# Shaping a minibinder against a DUF551 protein

The target, a DUF551 domain-containing protein from Enterobacteriaceae: MNTWLTGFQTETHCTETDVYMLIEAENLALAEAGAMSMGRTWWPDVKEDSADHCRLYPERKVWFSSIVLLDDVENTVLRGLKFLDWWIVTGTPEWPVIRDRCDMDWQEYTQ

The 78-residue starting binder: SMSPREQRAQEILLAIDFFDAADSFEELAERVRKLKENQPDDPVLQAFANDAASQDSMEEKREMLENWRQFVRRLLAQ

Predicted starting complex, target first:
């Protein structure tokens, strides 16, 4: 298992804002497939119902923009950060399965 | 010369010291902005800077940074 730092960009601000998440996966192809899937299905459309709960992304566009393999120092420091989410990608690049450390599926958060 | 791992650890320690030198949230925000400008192609330091800027108080910031400094130094000693 390797860990990548994945970057996403949002279009909803006057400036572009980078959002980062950790992804663990067996290989780069799987990590990229997971990151691309997360960018396409980024957390819920919130402009109508609970803006305060998901206000960070008021529903324009978020997309995968960068991926960096982490060494052991980087991985250890970033895994300790308070505000950096951590996901595990399994399955195949055609059908990635994206779950957090509590075994909750990414789709559960995006519904 | 240092290994790439040791070089990276030193870069992270320099960032920790740079943020720890701030005496207020206003100064911390300025230092975060400067690091992001000077290291636009370093997403690891960008993510670290974002987390440092998000702490709830200057006391929590200093405690977080000191804990990370000690942890990185311990990794280097191994």
């Amino acid at each position: 298992m390797n860990t990548w730092l994945t970057g996403f960009q949002t279009e909803t601000h006057c400036t572009e804002t980078d959002v980062y998440m950790l992804i663990e996966a067996e290989n780069l192809a799987l990590a990229e497939a997971g990151a691309m899937s997360m960018g396409r299905t980024w957390w819920p459309d919130v402009k109508e119902d609970s803006a305060d709960h998901c206000r960070l992304y008021p529903e324009r566009k978020v997309w995968f923009s960068s991926i960096v393999l982490l060494d052991d120092v980087e991985n250890t420091v970033l895994r300790g950060l308070k505000f950096l989410d951590w996901w595990i990608v399994t399955g195949t690049p055609e059908w990635p399965v994206i779950r957090d450390r509590c075994d909750m599926d990414w789709q559960e958060y995006t519904q | 010369s240092m290994s790439p791992r040791e070089q990276r650890a030193q870069e992270i320690l320099l960032a920790i010291d740079f943020f720890d030198a701030a005496d207020s949230f206003e100064e911390l925000a300025e230092r975060v902005r400067k690091l992001k400008e000077n290291q636009p192609d370093d997403p690891v330091l960008q993510a670290f800077a974002n987390d440092a800027a998000s702490q709830d108080s200057m006391e929590e910031k200093r405690e977080m940074l000191e804990n990370w400094r000690q942890f990185v130094r311990r990794l280097l000693a191994q």

The target site combines a helical stretch (D72, V73, E74, T76, V77, L78), a loop (L81, K82, F83, L84) and strand residues including L5, Y20 and V68. All structures and binding effects here come from computed models of the complex, not from measurements.

Each variant is made from the parent, the best design so far. Mutated positions belong to the binder, and the residues they touch belong to the target.

## Around the target helix

Problem: Binder F71 grazes target T76. Is F to I at position 71, in helix 4, a neutral change for binding?

Solution: No, it is predicted to be beneficial, and this variant becomes the parent. I71 also only grazes T76, but binder W68 now packs there. The smaller side chain may let its neighbor settle closer.

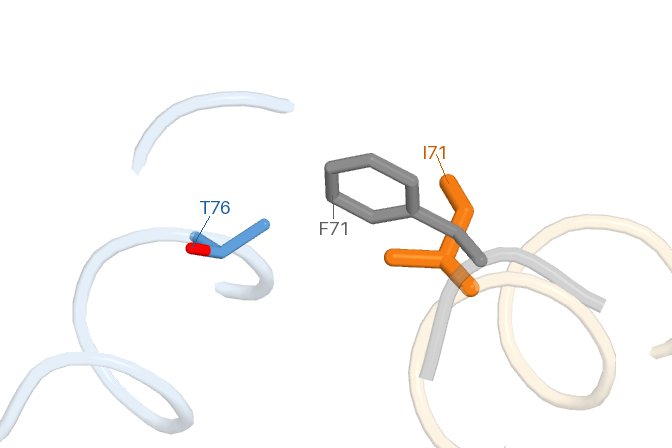
F to I at position 71 beside target T76, with the old side chain gray, the new one orange and the target blue. Only one of the repeated predictions is pictured each time, with dashes for its possible hydrogen bonds; the text goes by what most predictions agree on, which may be fewer bonds.

Problem: Binder R5 touches V73 and forms a salt bridge with D72, A9 touches V73, and D51 packs against L81 and F83 while hydrogen-bonding to the K82 and F83 backbone. What do R to Y at position 5, A to F at position 9 and D to K at position 51 do to binding?

Solution: They greatly weaken predicted binding, and no reliable pose emerges. Lost polar pairings or crowding at position 9 could be responsible.

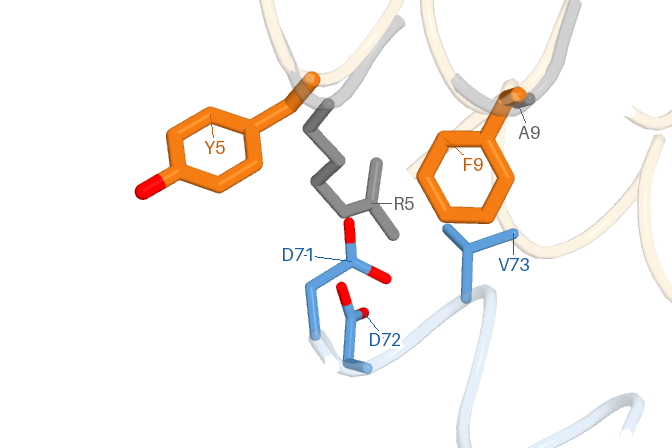
R to Y at position 5 and A to F at position 9 on the parent's pose, with target D71, D72 and V73.

## Where the target helix meets its loop

Problem: Binder F48, in helix 3, rests against V77 and L81. Does F to I at position 48 help or hurt?

Solution: It hurts badly in the model. I48 keeps V77 but loses L81, while binder D56 loses its salt bridge to K82 and binder W68 leaves T76. In this parent, isoleucine seems too short to replace the ring.

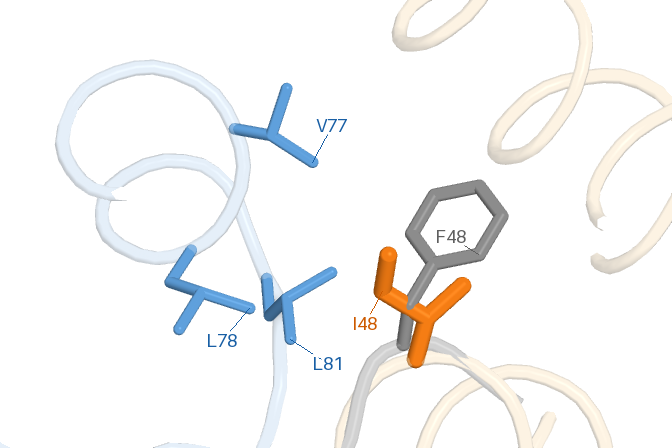
F to I at position 48, with target V77, L78 and L81.

Problem: Binder F48 touches V77 and L81, D51 holds the loop backbone, and D56 pairs with K82. Do F to L at position 48, D to S at position 51 and D to E at position 56 sacrifice binding strength?

Solution: Yes, predicted strength falls. L48 shifts to L78, S51 keeps only L81, and E56 finds no lasting partner. Losing the polar links to the loop plausibly contributes.

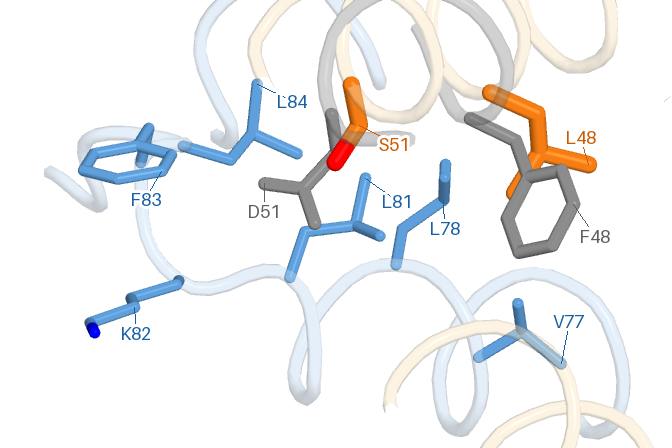
D to S at position 51 and F to L at position 48, with target V77, L78 and L81 through L84.

Problem: Binder S1 has no stable contact, F48 touches V77 and L81, and Q55 brushes K82 and F83. Should the combination of S to R at position 1, F to L at position 48 and Q to V at position 55 be avoided?

Solution: Yes, predicted binding drops sharply, leaving the pose uncertain. The missing ring is again a suspect, though it is not tested alone here.

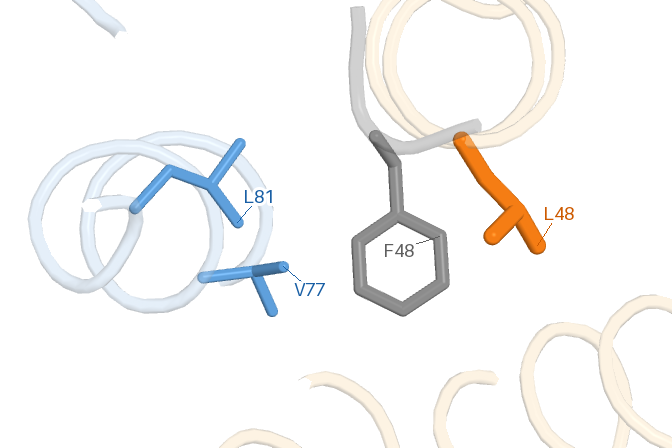
F to L at position 48, with target V77 and L81.

## The charged edges

Problem: D56, in a binder loop, forms a salt bridge with K82. Is D to R at position 56 neutral for binding?

Solution: No, it is predicted to be highly detrimental, with no dependable pose. Arginine probably turns attraction to the lysine into repulsion.

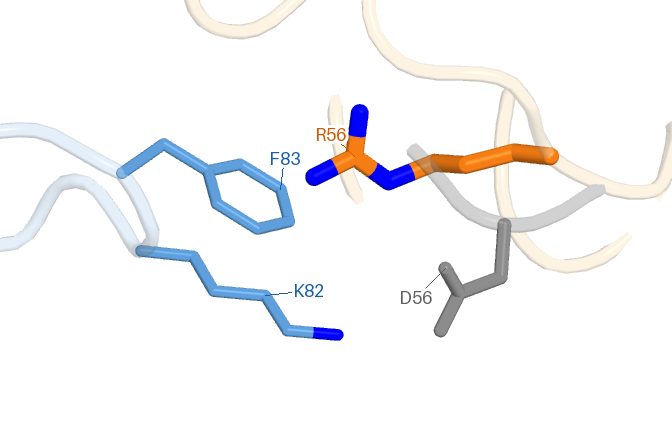
D to R at position 56 on the parent's pose, with target K82 and F83.

Problem: Binder R5 pairs with D72, D51 holds the loop backbone, and S54 touches F83. What do R to Y at position 5, D to I at position 51 and S to L at position 54 do to binding?

Solution: They weaken modelled binding severely, and the pose shifts. Y5 keeps only V73, I51 meets Y20 and F83, and L54 skims D18. Binder N50 gains a hydrogen bond to Y20, apparently too little to offset the lost salt bridge and backbone bonds.

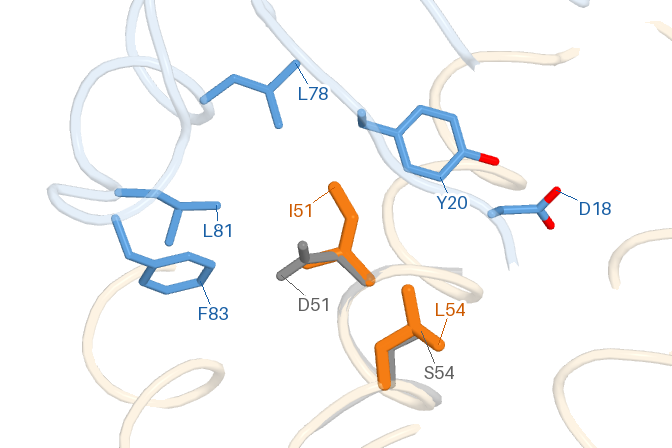
D to I at position 51 and S to L at position 54, with the parent laid onto the variant's pose near target D18, Y20, L78, L81 and F83.

Problem: Binder R8 pairs with E74, A9 touches V73, and D56 pairs with K82. Do R to Y at position 8, A to S at position 9 and D to L at position 56 help or hurt?

Solution: They hurt predicted binding greatly, and the binder cannot be placed reliably. Removing salt bridges at both edges is a likely cause.

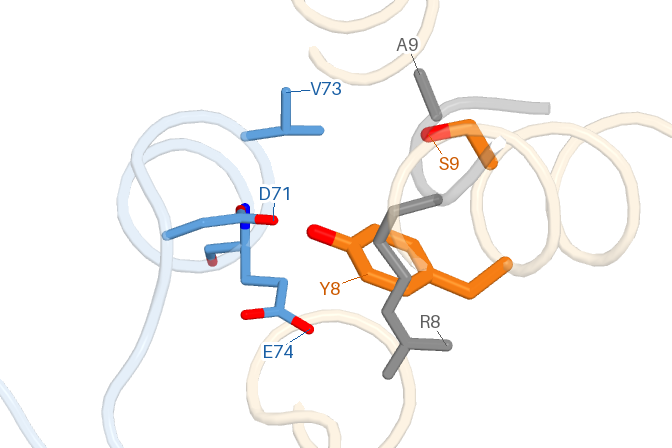
R to Y at position 8 and A to S at position 9 on the parent's pose, with target D71, V73 and E74.

## The hydrophobic center and its flank

Problem: Binder A47 touches L5 and Y20, D51 holds the loop backbone, and W68 covers T76, V77, G80 and L81. Do A to I at position 47, D to M at position 51 and W to L at position 68 sacrifice binding strength?

Solution: No, predicted strength improves, making this the parent. I47 keeps L5 and Y20 and adds L78, F83 and L84. M51 merely brushes F83, L68 retains V77 and L81, and binder I12 gains V77. Fuller packing at position 47 may outweigh the lost hydrogen bonds, though the mutations' effects cannot be separated.

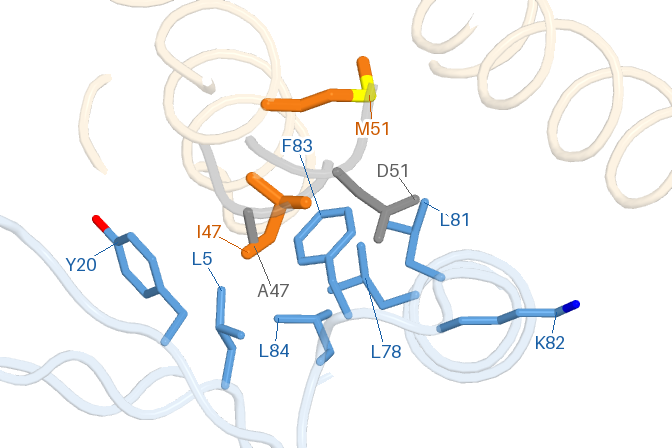
A to I at position 47 and D to M at position 51, with target L5, Y20, L78 and L81 through L84.

Problem: Binder R8 touches V73 and pairs with E74, I12 touches V77, and L75 covers V73 and T76. Should the combination of R to F at position 8, I to F at position 12 and L to R at position 75 be avoided?

Solution: Yes, computed binding drops steeply, without a trustworthy pose. Losing a salt bridge while pushing a charge against nonpolar V73 could explain it.

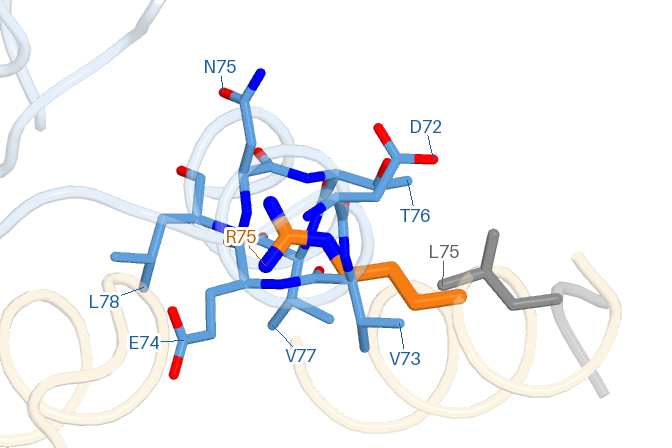
L to R at position 75 on the parent's pose, with target D72 through L78.

Problem: Binder I47 spans L5, Y20, L78, F83 and L84, F48 now lacks a stable contact, and M51 brushes F83. Are I to V at position 47, F to I at position 48 and M to D at position 51 neutral together?

Solution: No, they are predicted to be beneficial, and all carry forward. V47 touches L5, Y20, L78, L81 and L84, I48 meets V77 and L78, and D51 regains the backbone bonds. I48 is costly in the earlier parent, so its fit probably depends on neighbors such as V47, which now covers L81.

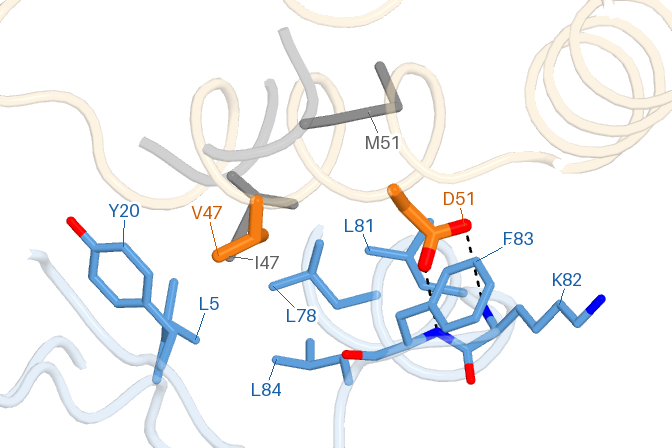
I to V at position 47 and M to D at position 51, with target L5, Y20, L78 and L81 through L84.

Problem: Binder I48 lies against V77 and L78. What does I to H at position 48 do to binding?

Solution: It weakens predicted binding drastically, and no convincing pose remains. A polar ring likely suits this hydrophobic patch poorly, because burying it leaves its nitrogens short of hydrogen-bond partners.

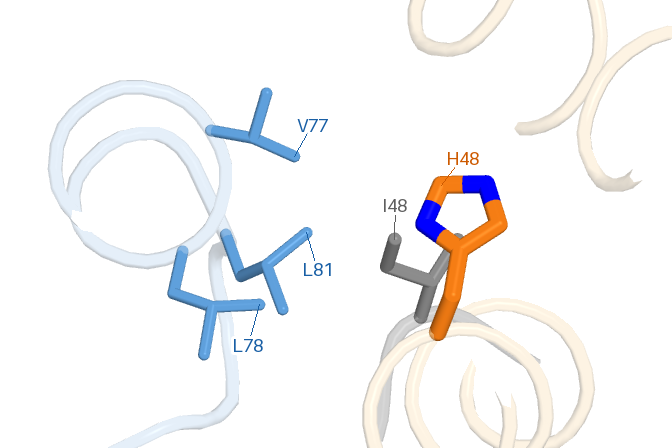
I to H at position 48 on the parent's pose, with target V77, L78 and L81.

## The strands and the rim

Problem: Binder P43 touches L5 and Y20, D51 holds the loop backbone, and N67 has no regular partner. Do P to E at position 43, D to E at position 51 and N to H at position 67 help or hurt?

Solution: They hurt in the model, and the binder docks differently. E43 grazes T76, E51 moves to V73, and H67 hydrogen-bonds to E74. A charge at position 43 may be unwelcome on the largely nonpolar strands.

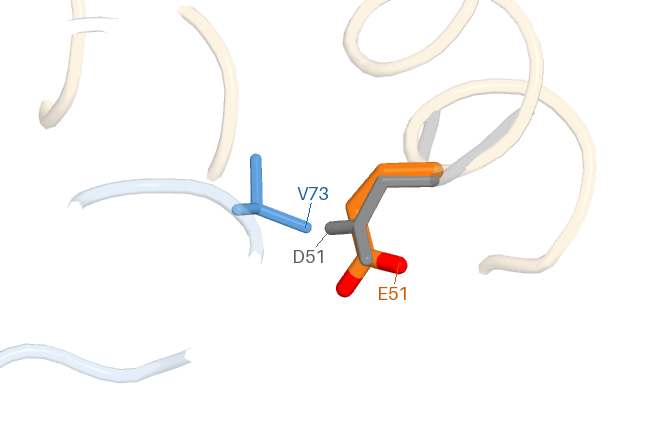
D to E at position 51, with the parent laid onto the variant's pose near target V73.

Problem: Binder P43 touches L5 and Y20, L68 touches V77 and L81, and L75 touches V73 and T76. Do P to A at position 43, L to F at position 68 and L to V at position 75 sacrifice binding strength?

Solution: Yes, much predicted strength is lost. A43 only skims the strands and F68 loses V77, while V75 keeps both partners. Binder I48 leaves L78 and D51 loses its bond to F83, suggesting a generally looser fit.

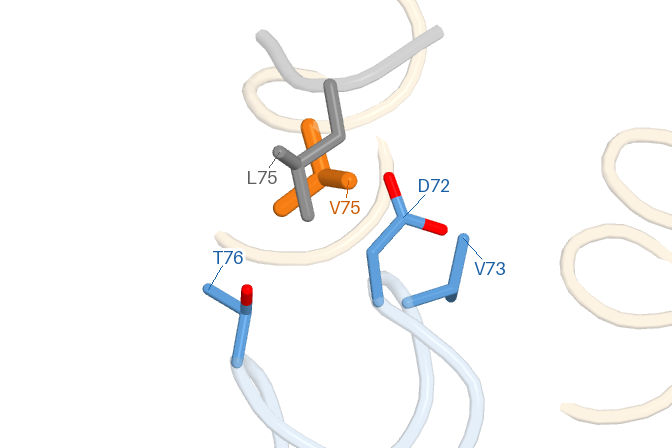
L to V at position 75, with target D72, V73 and T76.

Problem: Binder P4 makes no lasting contact, D51 holds the loop backbone, and Q55 brushes K82 and F83. Should the combination of P to R at position 4, D to E at position 51 and Q to V at position 55 be avoided?

Solution: Not necessarily; it is predicted to be about neutral, and the parent stays. R4 remains free, V55 brushes F83, and binder I48 loses V77. E51 preserves the backbone bonds, so either acidic side chain appears to serve.

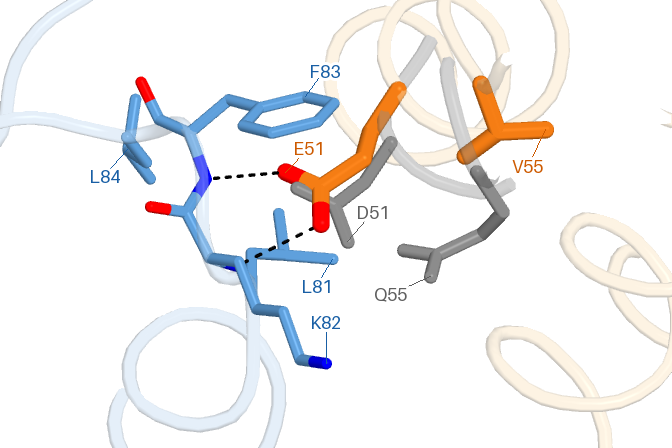
D to E at position 51 and Q to V at position 55, with target L81 through L84.

Problem: Binder L14, in helix 1, has no consistent target partner. Is L to D at position 14 neutral for binding?

Solution: Yes, roughly neutral in the prediction, and it is not kept. D14 also stays off the target, which probably explains the tolerance.

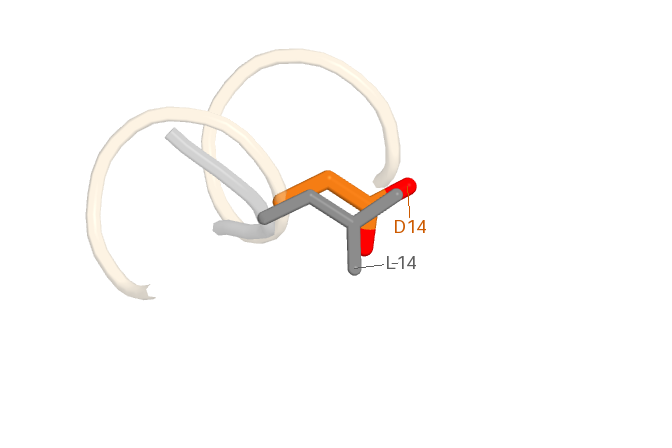
L to D at position 14, with no target residue near enough to draw.

Problem: Binder R8 pairs with E74, A9 touches V73, and S54 touches F83. What do R to A at position 8, A to G at position 9 and S to Q at position 54 do to binding?

Solution: They greatly weaken expected binding, leaving no clear pose. Alanine cannot form the salt bridge, and glycine may destabilize helix 1.

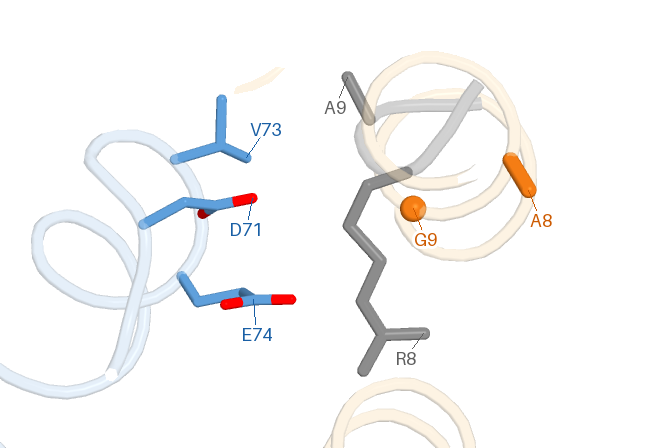
R to A at position 8 and A to G at position 9, with target D71, V73 and E74.

Problem: Binder P43 touches L5 and Y20, I48 touches V77 and L78, and D51 holds the loop backbone. Do P to M at position 43, I to L at position 48 and D to E at position 51 help or hurt?

Solution: Neither; predicted binding is about level, so the parent stands. M43 adds target T6, S66 and V68, L48 adds L81, and E51 keeps the backbone bonds. Conserved chemistry may explain the tolerance, but the extra contacts bring no evident gain.

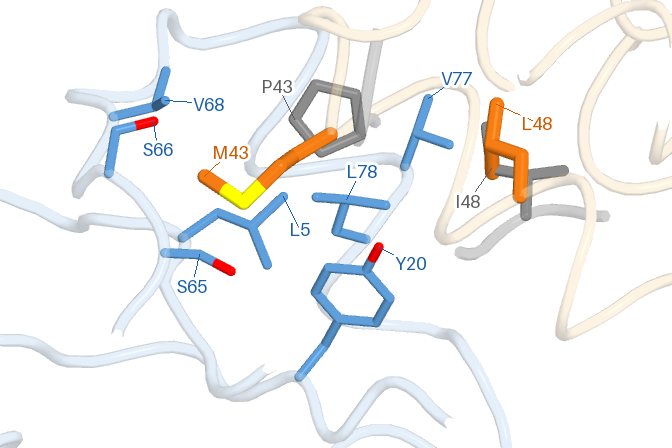
P to M at position 43 and I to L at position 48, with target L5, Y20, S65, S66, V68, V77 and L78.

Problem: Binder R5 and R8 pair with D72 and E74, respectively, and D51 holds the loop backbone. Do R to T at position 5, R to A at position 8 and D to A at position 51 sacrifice binding strength?

Solution: Yes, the predicted loss is large, and no reliable pose is found. Stripping polar anchors from both the target's helix and its loop probably leaves too little to orient the binder.

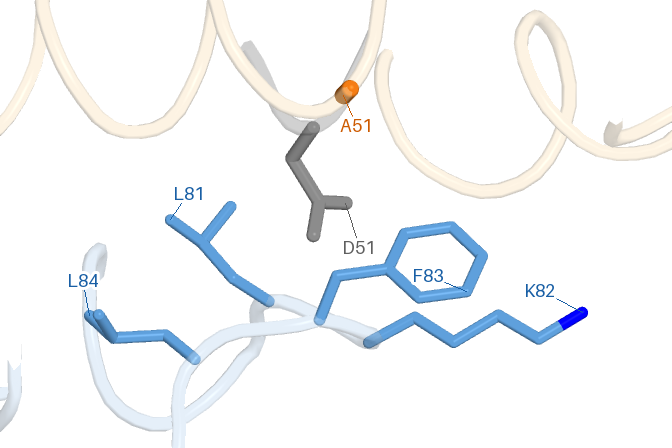
D to A at position 51 on the parent's pose, with target L81 through L84.

## The whole interface

The best design overall: SMSPREQRAQEILLAIDFFDAADSFEELAERVRKLKENQPDDPVLQVIANDAASQDSMEEKREMLENLRQIVRRLLAQ

It differs from the start by A to V at position 47, F to I at position 48, W to L at position 68 and F to I at position 71. Its predicted binding is far better, and its interface is modelled with confidence.

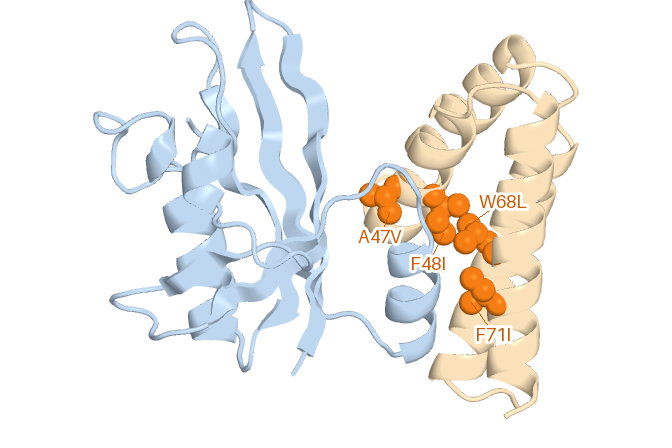
The final complex, with the target pale blue, the binder pale orange and side chains that differ from the start as orange spheres.

The predictions favor an aliphatic center. Valine or isoleucine at binder position 47 links target L5 and Y20 to L78 and the loop. I48 covers V77 and L78, with leucine also tolerated, but both succeed only alongside V47 and L68. Binder L68, I71 and L75 line target V73, T76, V77 and L81, while proline or methionine at position 43 suits the strands.

Around that center, they favor binder R5 and R8 facing target D72 and E74, and aspartate or glutamate at position 51 for the K82 and F83 backbone, although one improved variant lacks those bonds. Small A9 and S54 remain, but neither is tested alone.

They argue against histidine at position 48, against combinations that strip the helix 1 arginines, and against arginine at position 56 near target K82, even though the D56 salt bridge is not a steady feature of the final model.